Student: The target is acylphosphatase from Colwellia psychrerythraea.

Target sequence: MNVSYIAHISGRVQGVYFRASSQQQAIEYSLSGYARNLADGDVEVLLCGDEENIEKMLLWLAHGPEQAKVTEIQHEKVPWQEHHFFSIG

Starting binder: MKVVGKEKRKNYMTFKIEFKDGDLMLLAVPLKDAEKALKALKELEKLRKLVEKKEKGQKIIEEAMERVLRQ

Tutor: None of these binders has been made or assayed, so every structure and outcome is a prediction.

Student: What does L27H/Q58W do to the binder?

Tutor: Binder L27, in strand 3, rests on target F85, while Q58, in helix 2, grazes target S87, I88 and G89. Predicted binding is greatly reduced, and no reliable pose emerges. A polar histidine may suit F85 poorly, or tryptophan may crowd the site, but their effects can't be separated.

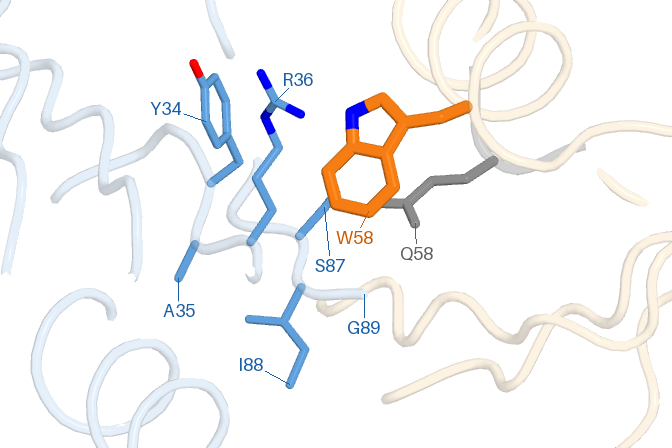
Q58W near target R36, S87, I88 and G89, with the old side chain gray, the new one orange and target residues blue. Only one of the repeated predictions is pictured each time, with dashes for its possible hydrogen bonds; the text counts only contacts that most of the models share.

Student: What about L69K?

Tutor: L69, in binder helix 2, lies against target H84. The variant comes out far behind the starting design in the prediction, with its placement uncertain. Lysine probably puts a charge where a nonpolar contact fits better.

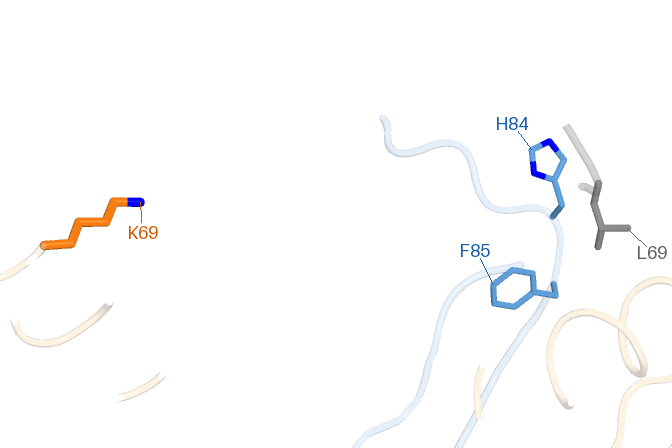
L69K, overlaid beside target H84 and F85.

Student: And R9V?

Tutor: R9, in binder strand 1, has no lasting contact with the target. The mutation is predicted to stabilize the complex and is carried forward. Valine meets target I27, and pairing these hydrophobic side chains likely shields both from water.

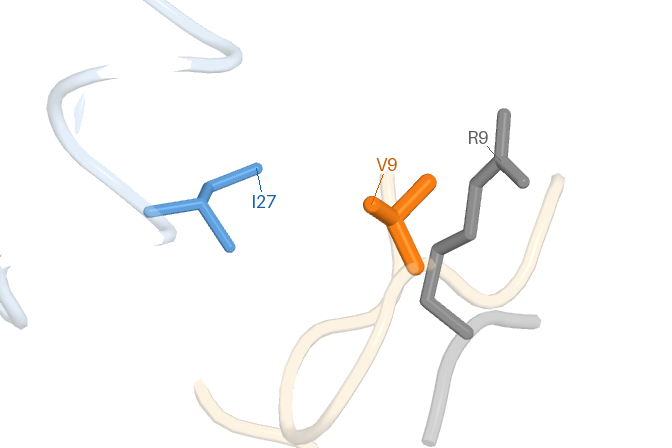
R9V beside target I27.

Student: How does M25F compare with the best design so far?

Tutor: M25, in binder strand 3, only brushes target S87, I88 and G89. The variant is disfavored by the calculation. Phenylalanine makes fuller contact with S87 and I88, so the contacts alone don't explain the setback.

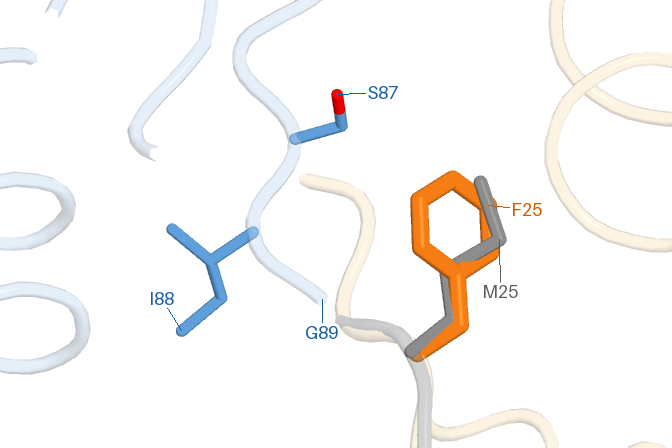
M25F with target S87, I88 and G89.

Student: What happens with E62V?

Tutor: E62, in binder helix 2, forms a salt bridge with target R36, hydrogen-bonds to S87 and touches F85. Predicted binding is essentially unchanged, and glutamate stays. Valine keeps only the F85 contact, and binder A28 loses its packing against target F86. Those polar bonds may barely repay the cost of shedding water.

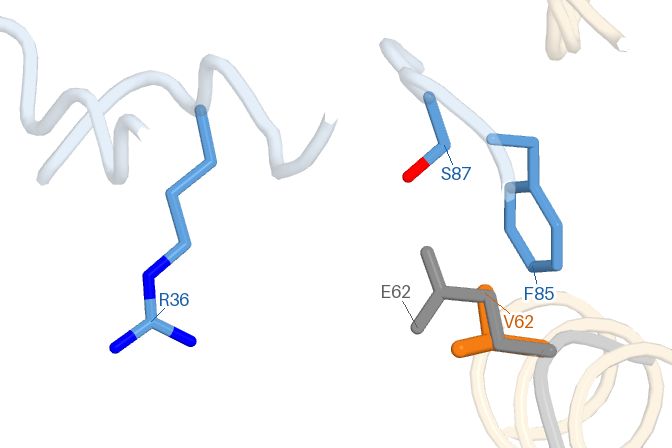
E62V among target R36, F85 and S87.

Student: And L27G?

Tutor: This removes the binder side chain lying on target F85, and it is predicted to destabilize the complex severely. No clear binding arrangement remains. Glycine offers no hydrophobic cover and may also loosen the strand.

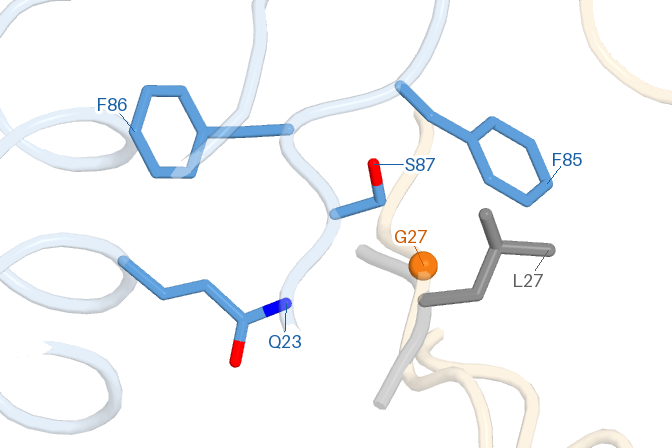
L27G near target Q23, F85, F86 and S87.

Student: How does Y12R fare?

Tutor: Y12, in binder strand 2, leans on target I27. The calculation strongly disfavors arginine and cannot place the binder reliably. A flexible, charged side chain is probably a poor substitute for a ring against isoleucine.

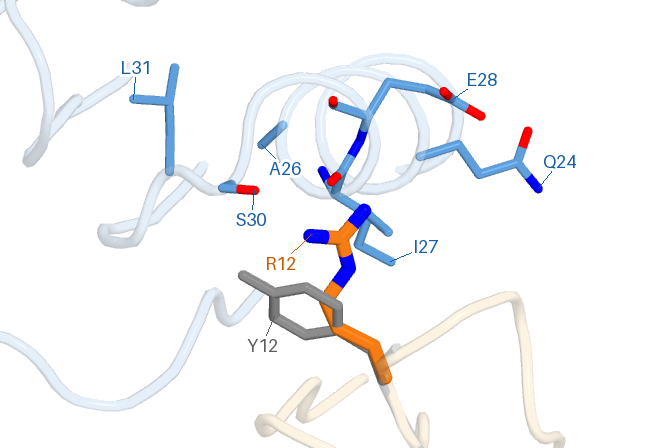
Y12R, overlaid near target Q24, I27, E28 and L31.

Student: What about P30N/K54L?

Tutor: Binder P30, in strand 3, skims target H84. K54, in helix 2, touches target G89 and sits near the similarly charged R19. The pair comes out far behind in the prediction, without a dependable pose. Any relief of repulsion seems outweighed, perhaps by losing proline's rigidity, though either mutation could be responsible.

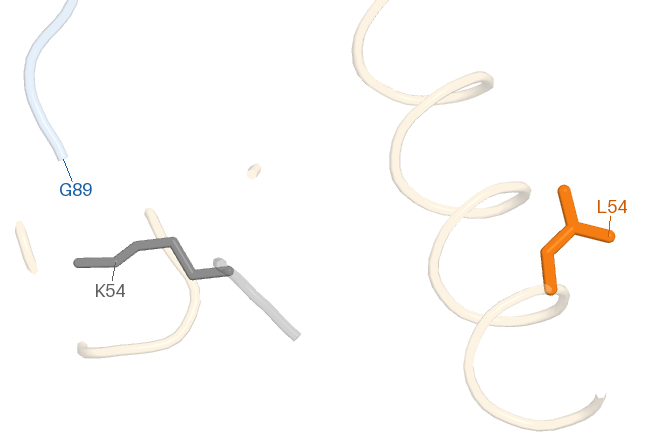
K54L, overlaid beside target G89.

Student: And M65I?

Tutor: M65, in binder helix 2, sits against target F85. Predicted binding is improved, so M65I joins R9V. Isoleucine touches the same ring, and its less flexible side chain may give up less freedom on binding.

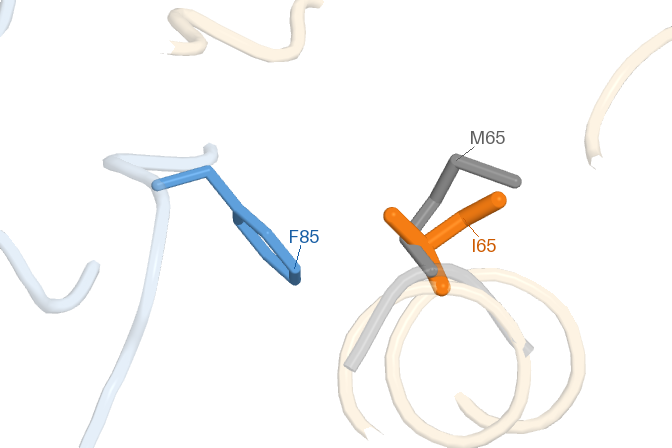
M65I beside target F85.

Student: What does I65F/E66Y do?

Tutor: Binder I65 contacts target F85. Its neighbor E66 hydrogen-bonds to target H83, H84 and the H84 backbone, and lies against H83 and F85. Predicted binding is sharply reduced.

Binder F65 reaches H84 as well as F85, but Y66 merely grazes target E82 and H84. Binder E62 trades its bonds to target R36 and S87 for one to H83, and V9 leaves target I27. Binder Q58 gains a hydrogen bond to S87, and I61 a contact with F85. The larger rings may shift the binder and break up its polar network, though neither can be blamed alone.

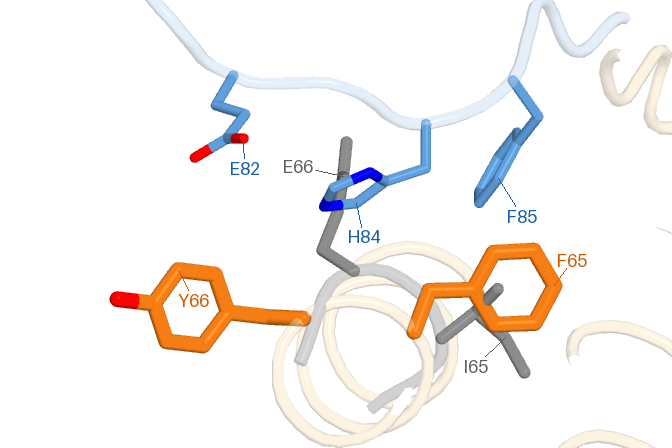
I65F/E66Y, with the old binder overlaid, near target E82, H84 and F85.

Student: How about Q58L?

Tutor: In the best design so far, binder Q58 rests against target G89. Leucine is heavily disfavored by the calculation, leaving the pose unresolved. G89 ends the target chain, a spot that may suit a polar neighbor better.

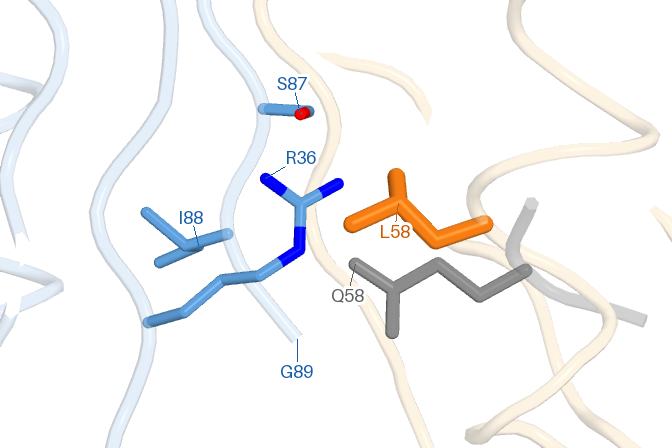
Q58L, overlaid near target R36, S87, I88 and G89.

Student: And L27P?

Tutor: Binder L27 now contacts both target F85 and S87. Proline is predicted to destabilize the complex greatly, and no convincing pose is found. It likely distorts strand 3, where binder L26 and A28 make backbone hydrogen bonds with target I88 and F86.

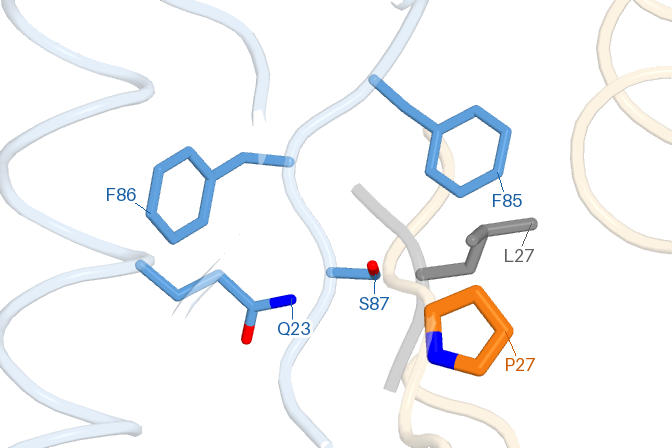
L27P with target Q23, F85, F86 and S87.

Student: What happens with T14V?

Tutor: T14, in binder strand 2, lightly touches target I27. The variant comes out ahead in the prediction and becomes the best design so far. Valine only brushes target Q23 and I27, so contacts explain little. Replacing a hydroxyl with a methyl may suit the nonpolar surroundings or steady the strand.

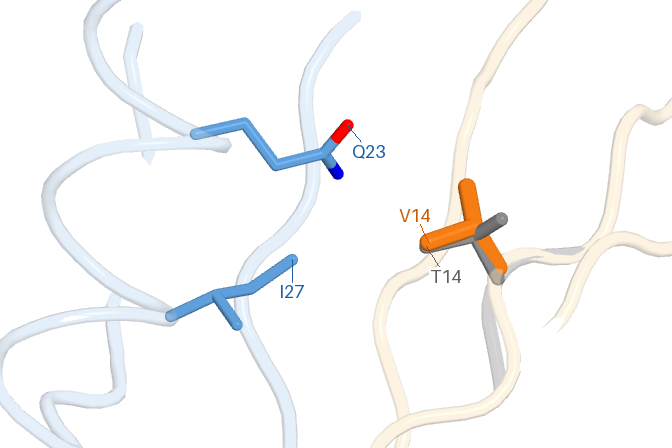
T14V beside target Q23 and I27.

Student: What about L27M?

Tutor: Binder L27 still lies on target F85 and S87. Predicted binding is reduced by a wide margin, with no trustworthy pose. Since methionine is also hydrophobic, this position appears to need leucine's branched shape.

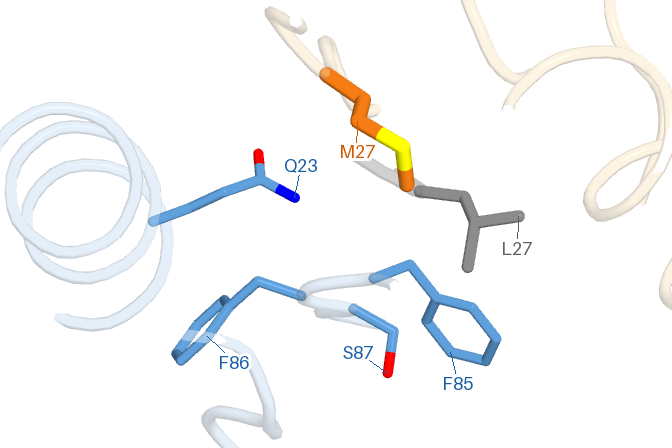
L27M, overlaid near target Q23, F85, F86 and S87.

Student: And V29I/L50G?

Tutor: Binder V29, in strand 3, just reaches target H84 and F85, while L50, in a loop, has no persistent target contact. The pair is favored by the calculation, and both are kept. I29 settles against F85, and G50 still makes no steady contact. The added carbon may improve packing, or glycine may relax the loop, but neither effect is isolated.

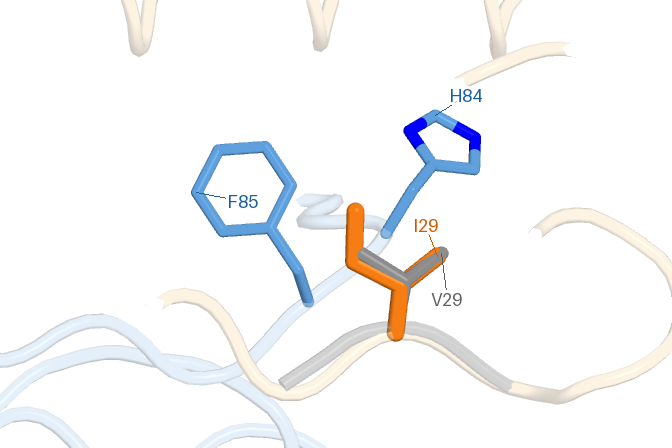
V29I beside target H84 and F85.

Student: How does M25N/E66H fare?

Tutor: Binder M25 skims target I88 and G89, while E66 hydrogen-bonds to target H83 and H84 and touches F85. The variant comes out far behind in the prediction, and its pose is uncertain. Histidine may fail to replace glutamate's hydrogen bonds, although asparagine could also contribute.

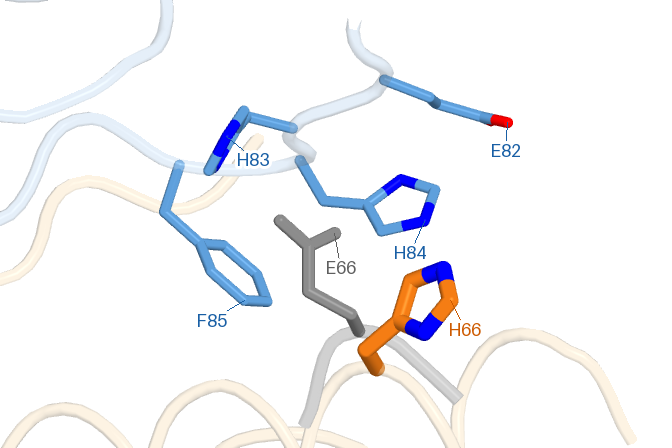
E66H near target E82, H83, H84 and F85.

Student: And Y12M?

Tutor: Binder Y12 still leans on target I27. The mutation is predicted to destabilize the complex markedly. Methionine keeps that contact, but binder K10 loses its packing with target I27, as does binder I29 with target F85. Together with Y12R, this suggests that the ring helps position the binder.

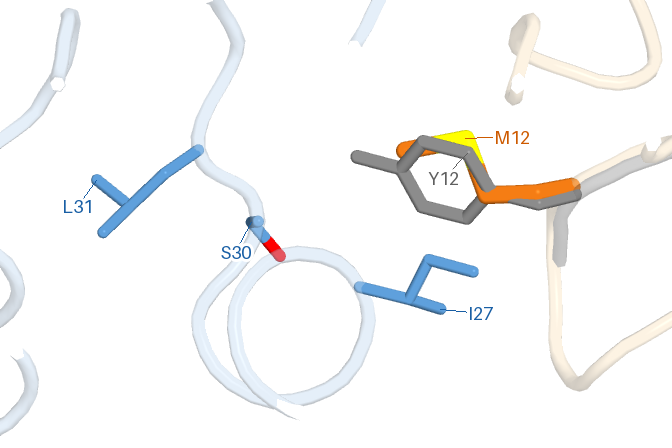
Y12M with target I27, S30 and L31.

Student: Which design is best overall?

Tutor: The one carrying R9V/T14V/V29I/L50G/M65I. It comes out far ahead of the start in the prediction, with a confidently modelled interface.

Final binder: MKVVGKEKVKNYMVFKIEFKDGDLMLLAIPLKDAEKALKALKELEKLRKGVEKKEKGQKIIEEAIERVLRQ

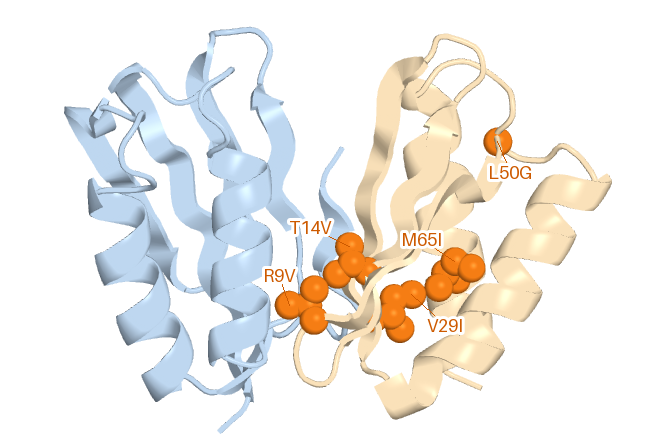
The final complex, with the target pale blue, the binder pale orange and side chains that differ from the start as orange spheres.

Student: What does this target want from a binder?

Tutor: The predictions favor a strand that pairs with the backbone of target F86 and I88, here through binder A28 and L26, flanked by nonpolar contacts. Around target F85, they favor branched hydrophobic side chains: leucine at binder position 27, isoleucine at 65 and possibly isoleucine at 29. Around target I27, they favor valine at 9 and 14 and tyrosine at 12, while binder K10 adds a salt bridge to target E28.

They also support keeping binder L69 against target H84, the polar Q58, and probably E66 for its hydrogen bonds to target H83 and H84, though E66 is only ever changed alongside another residue. The salt bridge to target R36 appears dispensable.

The changes to avoid, on these predictions, are a positive charge at binder position 12 or 69, phenylalanine at 25, leucine at 58, and replacing L27 or Y12, where even hydrophobic methionine is a poor substitute.